Q: The target is a bacterial N-acetyltransferase, with this sequence: MSSDEITITNNPEKGRYETTVDGKLALLEYRDAGGQRYYTHTEVPPALEGRGIGSRLACAALDEAQAQQLSIVPLCPFVRSYIDRHPEYKPLVKF

The starting binder is this nanobody: QVQLQESGGGLVQPGGSLRLSCAASGTSFSTNIMGWYRQAPGKERELVASILDEEYPAYAESVEGRFTISRDNVKNTLYLQMNSLKPEDTAMYYCRDVEYDSWGQGTQVTVSS

Here is the predicted structure of the unmutated complex.
Amino acid sequence: MSSDEITITNNPEKGRYETTVDGKLALLEYRDAGGQRYYTHTEVPPALEGRGIGSRLACAALDEAQAQQLSIVPLCPFVRSYIDRHPEYKPLVKF
Amino acid sequence: QVQLQESGGGLVQPGGSLRLSCAASGTSFSTNIMGWYRQAPGKERELVASILDEEYPAYAESVEGRFTISRDNVKNTLYLQMNSLKPEDTAMYYCRDVEYDSWGQGTQVTVSS
Repeated sequence: MSSDEITITNNPEKGRYETTVDGKLALLEYRDAGGQRYYTHTEVPPALEGRGIGSRLACAALDEAQAQQLSIVPLCPFVRSYIDRHPEYKPLVKF
Repeated sequence: QVQLQESGGGLVQPGGSLRLSCAASGTSFSTNIMGWYRQAPGKERELVASILDEEYPAYAESVEGRFTISRDNVKNTLYLQMNSLKPEDTAMYYCRDVEYDSWGQGTQVTVSS
């Protein structure tokens, strides 16, 4: 069973990273403004909690930001917490 | 499209407090990402605090725990409460509506013993 294989996609038209697992949408929203990417909201349905999906969303978003050398602003508490635990992303944060 | 006017700066001793205000006119900013930035002499402008809604403020590490950003969507006004001020906080402070990339003219904060 490949339920542990989660595909994260960037949907730029909706400004979010997303994945659907068991028919339920998990997402990490962002807005691009002023030359920076603002991470604004993370939502993982309660039924999907405890499976690392929020961390997978954050990892995908931040890896892409790092690869593109984006300047980022983590307004979302989940993303801020993730960066605290993964300080390799801190150089991207413009505070 | 949006005009921003900062106020509330001034001269204060270390450990003091100031409250900055940023009045917006024109288009409403109630759903916009707003921020306070500062620029000290000889330094680049830096983000100090940002807020999307009343629930999601974020702060630079250097001011966390001392500064509080807030907004009043009825008055269309952004605030920065600055407590426990240090000489290092001396700078011109700017309000920004990030969505429109609009800046105020700035208000000077000077923390001097």

A: The structures and binding effects here are model predictions, and experiments might show something different.

Q: Numbering each chain sequentially, binder Y59 in CDR2 only grazes target F95. What does Y59R do?

A: It is predicted to be neutral. Arginine grazes F95 just as tyrosine does, so this position probably contributes little. The starting design stays.

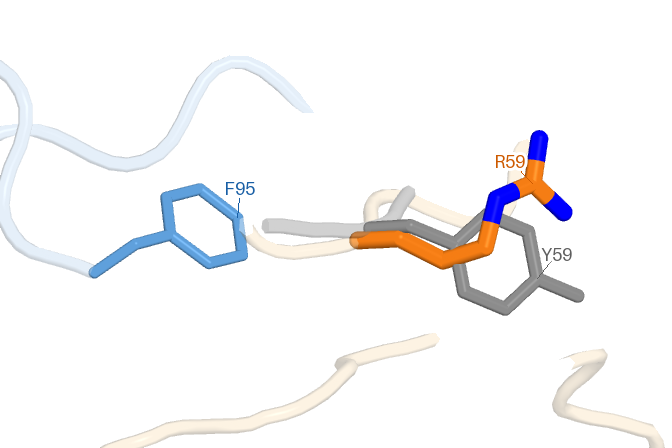
Y59R beside target F95, with the old side chain in gray, the new one in orange and the target in blue. Each close-up shows one of several predicted models, with close polar atoms joined by dashes; the text follows the consensus of the predictions, so the two can differ.

Q: Binder V98 in CDR3 rests against target A33 and Y38. What about V98L?

A: It is predicted to weaken binding, and the complex has no reliable pose. Leucine is longer and branches farther from the backbone, so it may not fit the space valine occupies. V98 stays.

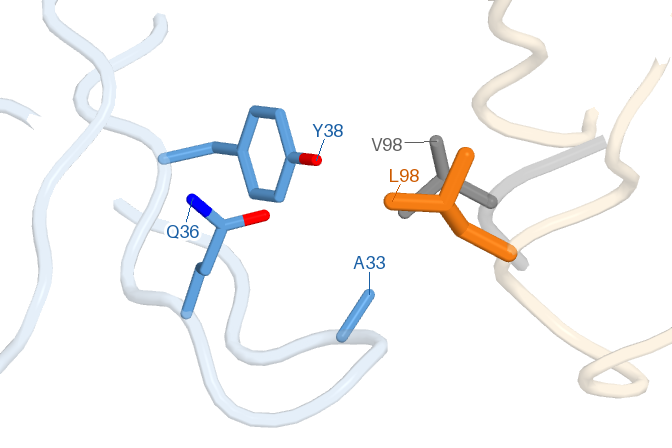
V98L with target A33, Q36 and Y38.

Q: Binder I33 in CDR1 lies against target R31, Y38 and L75. How does I33V fare?

A: It comes out behind in the prediction, with no dependable placement on the target. Valine is one carbon shorter, and that reach may be needed to fill the space among these side chains. I33 stays.

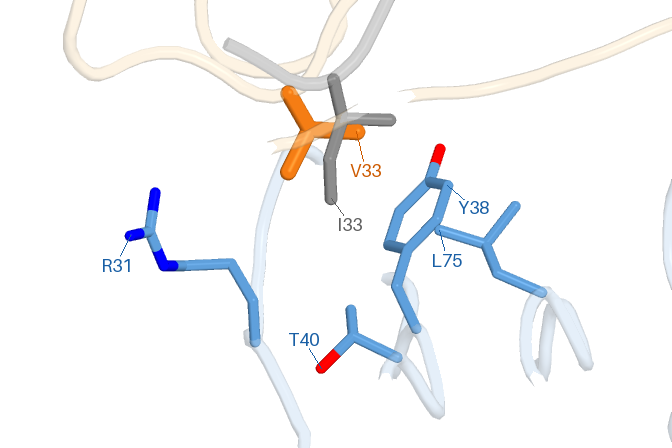
I33V with target R31, Y38, T40 and L75.

Q: Binder A58 in CDR2 touches target L75 and F95. What happens with A58M?

A: Predicted binding is about the same. Methionine keeps both contacts and reaches target P74 and R80, but binder L47 in the framework loses target V73. The gains and the loss may cancel, and the substitution is not kept.

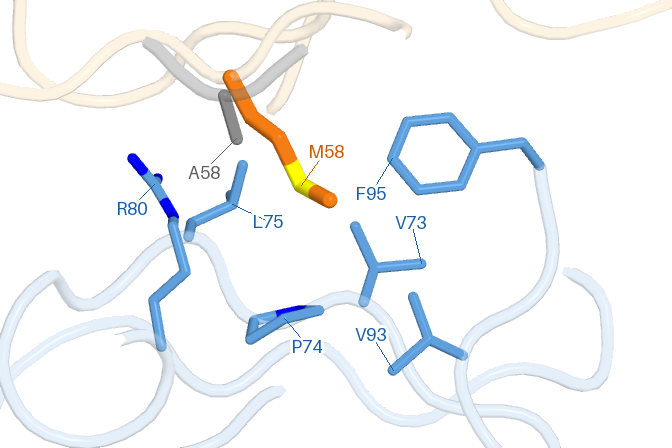
A58M with target V73, P74, L75, R80, V93 and F95.

Q: One design combines I33V with E55D and Y56F in CDR2. Binder I33 touches target R31, Y38 and L75, E55 has no steady partner, and Y56 lies on target P77. What is the result?

A: It is predicted to bind worse than the starting design and is discarded. Its pose is uncertain. I33V is unfavorable alone and could account for this, so little can be said of the other two.

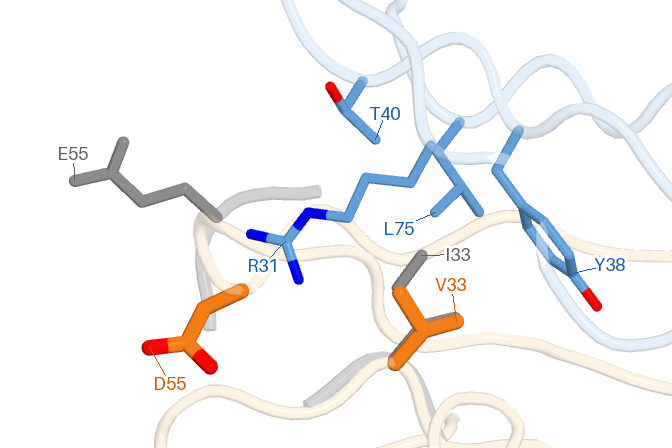
I33V and E55D laid onto the earlier design's pose, with target R31, Y38, T40 and L75.

Q: What about Y56R, Y59N and V98G together? The old binder residues meet target P77, F95 (faintly), and A33 and Y38, respectively.

A: The combination is predicted to be neutral and is not kept. Binder R56 hydrogen-bonds to the backbone of target T40 and touches L75, while N59 has no steady contact. Binder G98 makes a backbone-to-backbone hydrogen bond with target G34. Binder Y37 gains a hydrogen bond to target Q36, and binder A58 loses target F95. New polar bonds may offset lost packing.

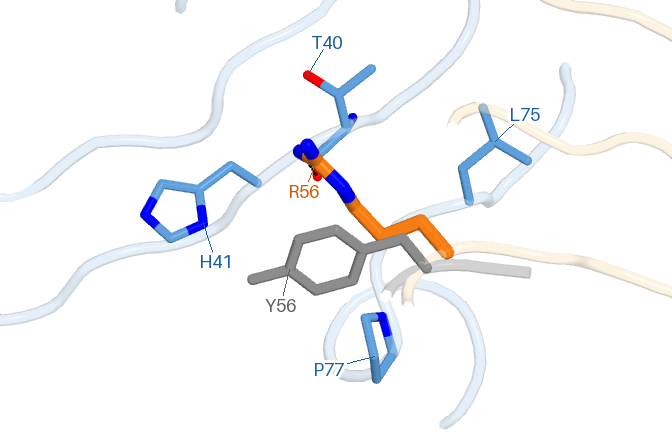
Y56R with target T40, H41, L75 and P77.

Q: Binder S50 in CDR2 just brushes target Y38 and L75. What does S50L do?

A: It is predicted to strengthen binding and becomes the best design so far. Leucine settles against target L75, plausibly filling room that serine leaves empty. The gain comes even though binder I33, L47 and A60 lose their contacts with target R31, V73 and F95, respectively.

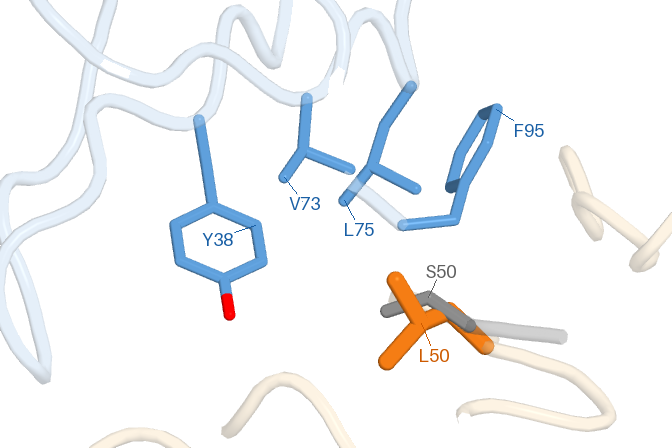
S50L with target Y38, V73, L75 and F95.

Q: Binder E99 in CDR3 forms a salt bridge with target R31. How does E99R compare?

A: It is predicted to be strongly deleterious, and no trustworthy pose emerges. The substitution removes the acidic partner and puts a positive charge near the target's arginine, so repulsion is a likely cause. E99 stays.

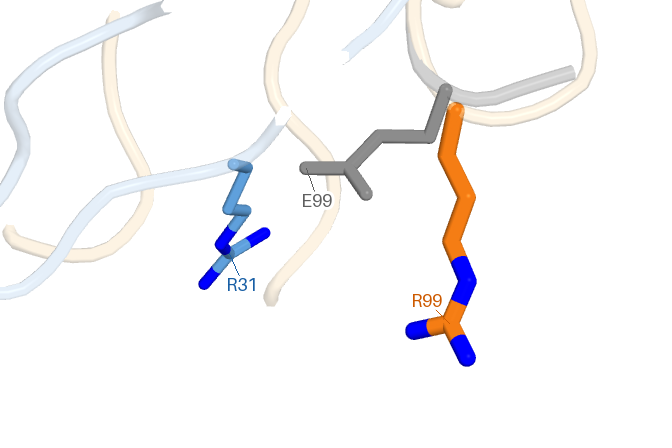
E99R laid onto the earlier design's pose, with target R31.

Q: Binder T31 in CDR1 has a backbone hydrogen bond to target R31, binder I33 now touches target Y38 and L75, and binder E54 in CDR2 has no steady partner. What about T31Y, I33V and E54S?

A: This design falls far behind the best design so far in the prediction, and its placement is unreliable. I33V is again a suspect, though the bulky tyrosine might also disturb the loop. None of the three is kept.

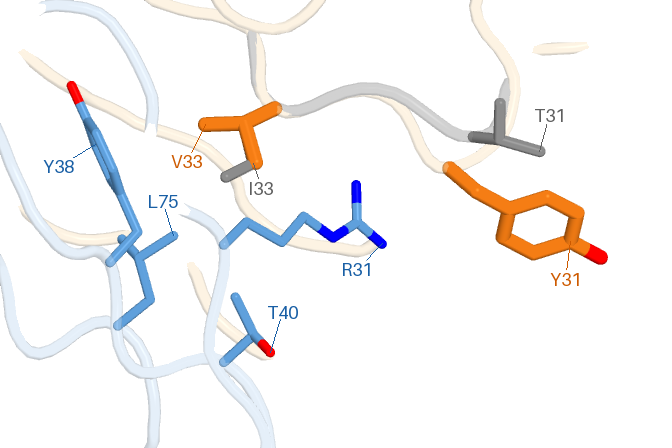
I33V and T31Y laid onto the earlier design's pose, with target R31, Y38, T40 and L75.

Q: Binder L50 sits against target L75. What follows from L50G?

A: It is predicted to bind much worse, with no well-defined pose. Removing the side chain probably leaves a gap and may loosen the binder's strand. L50 stays.

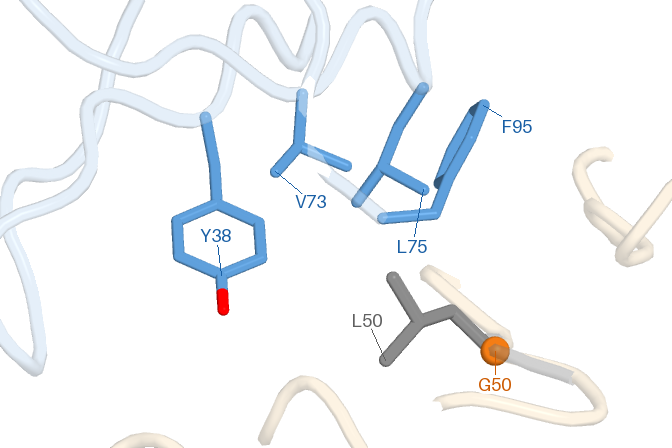
L50G laid onto the earlier design's pose, with target Y38, V73, L75 and F95.

Q: In CDR3, binder R96 skims target G34 and Y38, V98 rests on target Y38, and E99 pairs with target R31. What do R96Y, V98I and E99K do together?

A: They are predicted to weaken binding greatly and are discarded. The pose is uncertain. Lysine reverses the charge at 99, as arginine does, which is a plausible cause, but the two larger side chains could contribute.

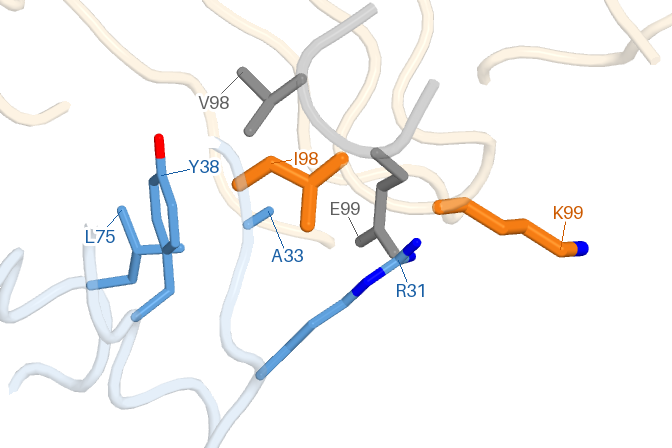
V98I and E99K with target R31, A33, Y38 and L75.

Q: What about E55D, P57T and R96S? Binder E55 has no steady contact, P57 in CDR2 has a backbone hydrogen bond to target R80, and R96 skims target G34 and Y38.

A: The combination is predicted to be beneficial, and all three join L50 in the best design so far. Binder D55 lightly meets target L75, P77 and R80, T57 keeps the backbone bond, and S96 has no steady contact. Binder Y56 gains target T40 and C76, while binder L50 gains target Y38 and loses L75. CDR2 may be seating better, but no single substitution can be credited.

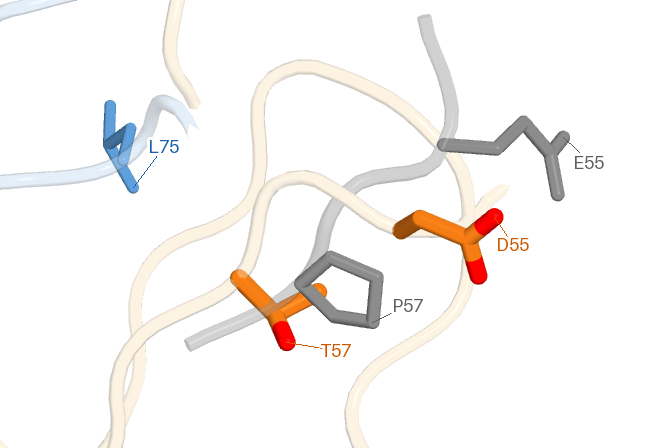
P57T and E55D with target L75.

Q: In that design, binder L50 lies against target Y38, V73 and F95. What does L50N do?

A: It comes out ahead in the prediction, so N50 enters the best design so far. Asparagine only brushes target Y38, V73 and L75, but binder I33 regains target R31 and binder D55 gains a backbone hydrogen bond to target R80. Its own contacts don't explain the gain. A medium-sized side chain may occupy the space while letting its neighbors settle.

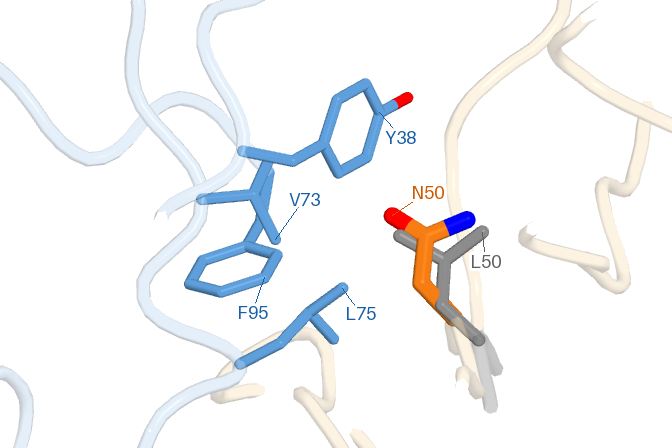
L50N with target Y38, V73, L75 and F95.

Q: Binder T57 has a backbone hydrogen bond to target R80. How does T57H fare?

A: It is predicted to bind worse, so T57 stays. The backbone bond survives, which leaves the drop unexplained by contacts. The larger ring may suit this stretch of CDR2 less well.

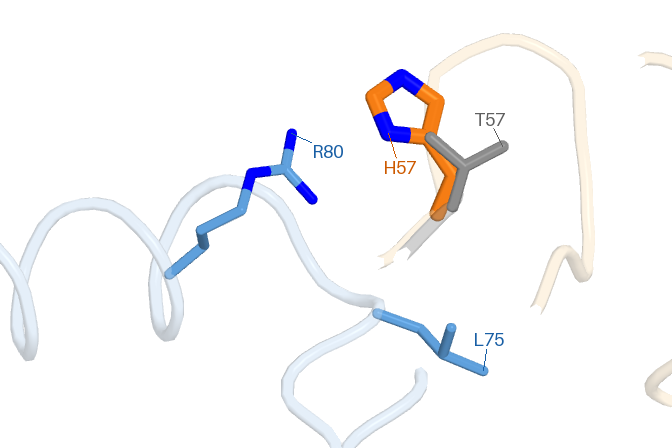
T57H with target L75 and R80.

Q: Binder L52 in CDR2 rests on target T40. What about L52H?

A: It is predicted to be strongly deleterious. Histidine lies against target R31 instead of T40. A polar ring probably makes a poor replacement for leucine's nonpolar contact, and it may crowd an arginine that other binder residues rely on. L52 stays.

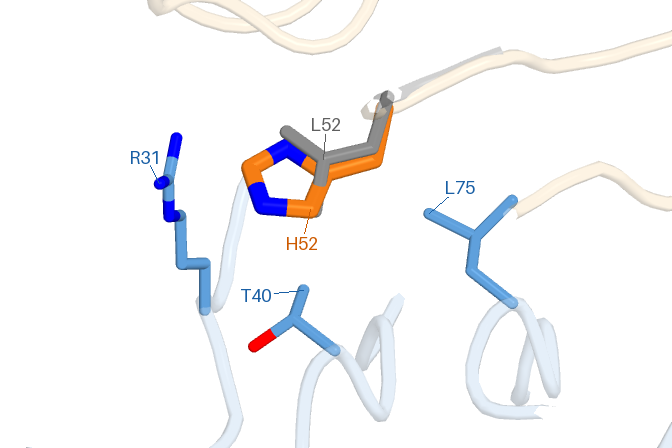
L52H with target R31, T40 and L75.

Q: Binder N50 brushes target Y38, V73 and L75, binder Y56 covers target T40, L75, C76 and P77, and binder E99 pairs with target R31. What happens with N50S, Y56F and E99I?

A: The design is far inferior by the score and is discarded. Binder S50 and F56 keep the same partners, but I99 has no steady contact, and binder T31 loses its backbone bond to target R31. Losing both polar links to that arginine is the likeliest cause, although the other two substitutions may share in it.

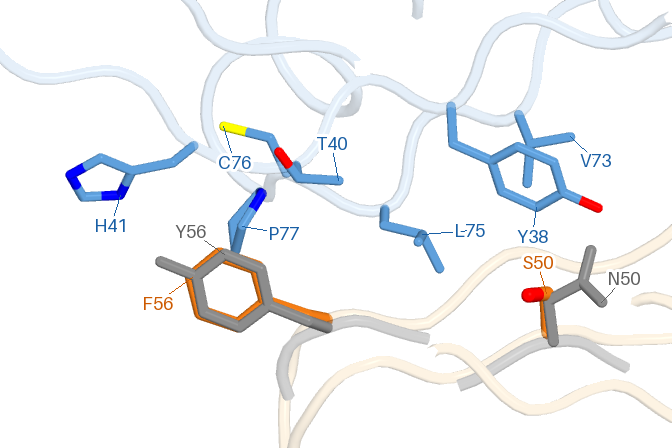
Y56F and N50S with target Y38, T40, H41, V73, L75, C76 and P77.

Q: Binder L52 touches target T40, binder A58 touches target F95, and binder E99 bridges to target R31. What do L52T, A58V and E99D do?

A: Together they are predicted to weaken binding sharply, leaving no reliable pose, and none is kept. Aspartate retains the charge but may be too short for the bridge. Threonine may lose packing, and valine branches close to the backbone. These effects cannot be separated.

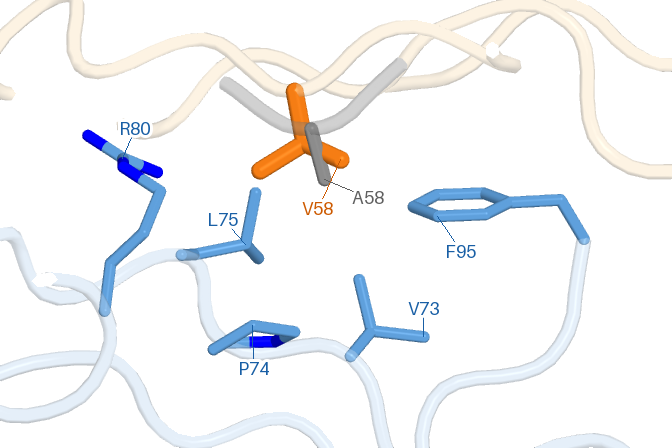
A58V with target V73, P74, L75, R80 and F95.

Q: Binder S28 in CDR1 has no steady contact with the target. What about S28D?

A: It is predicted to be neutral and is not kept. Aspartate finds no steady partner either, so the added charge is probably too distant to matter.

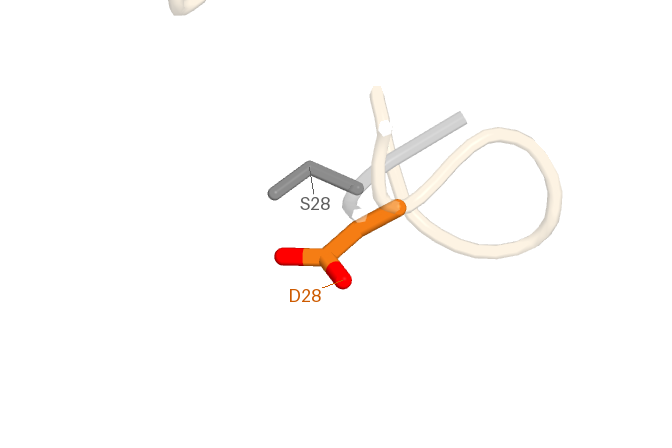
S28D, with no target residue close enough to be drawn.

Q: Which design is best overall?

A: The one carrying S50N, E55D, P57T and R96S. It is predicted to bind far better than the starting design, and its modelled interface is confident.

Its sequence is: QVQLQESGGGLVQPGGSLRLSCAASGTSFSTNIMGWYRQAPGKERELVANILDEDYTAYAESVEGRFTISRDNVKNTLYLQMNSLKPEDTAMYYCSDVEYDSWGQGTQVTVSS

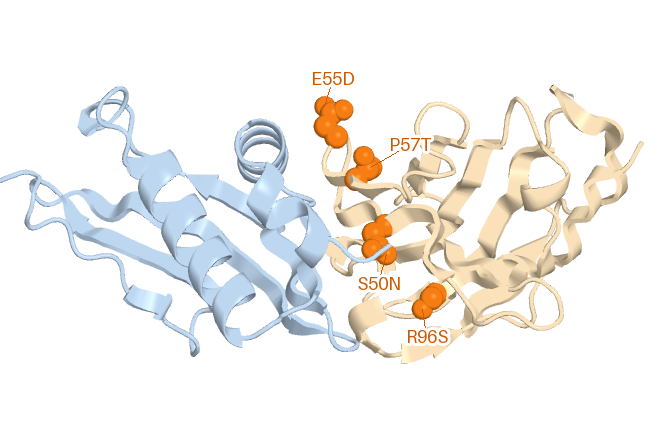
The final complex, with the target in pale blue, the binder in pale orange and the side chains that differ from the start as orange spheres.

Q: What does this target want from a binder?

A: The predictions favor polar links to two target arginines, with closely fitted packing between them. Target R31 takes a salt bridge from binder E99 and a backbone hydrogen bond from binder T31. Target R80 takes backbone hydrogen bonds from binder D55 and T57.

For packing, they favor binder I33 against target R31, Y38 and L75, binder V98 against target Y38, and binder L52 against target T40. The aromatic ring of binder Y56 covers target T40, L75, C76 and P77, while binder L47, A58 and A60 meet target F95. At binder position 50 they favor a medium-sized side chain: leucine over the starting serine, and asparagine over leucine in the later design.

The predictions argue against replacing binder E99, above all with a positive charge, and against valine at 33, glycine at 50, histidine at 52 or 57, and leucine at 98. Binder positions 28 and 59 appear tolerant of the substitutions tried. Extra contacts alone, as with A58M, need not improve predicted binding.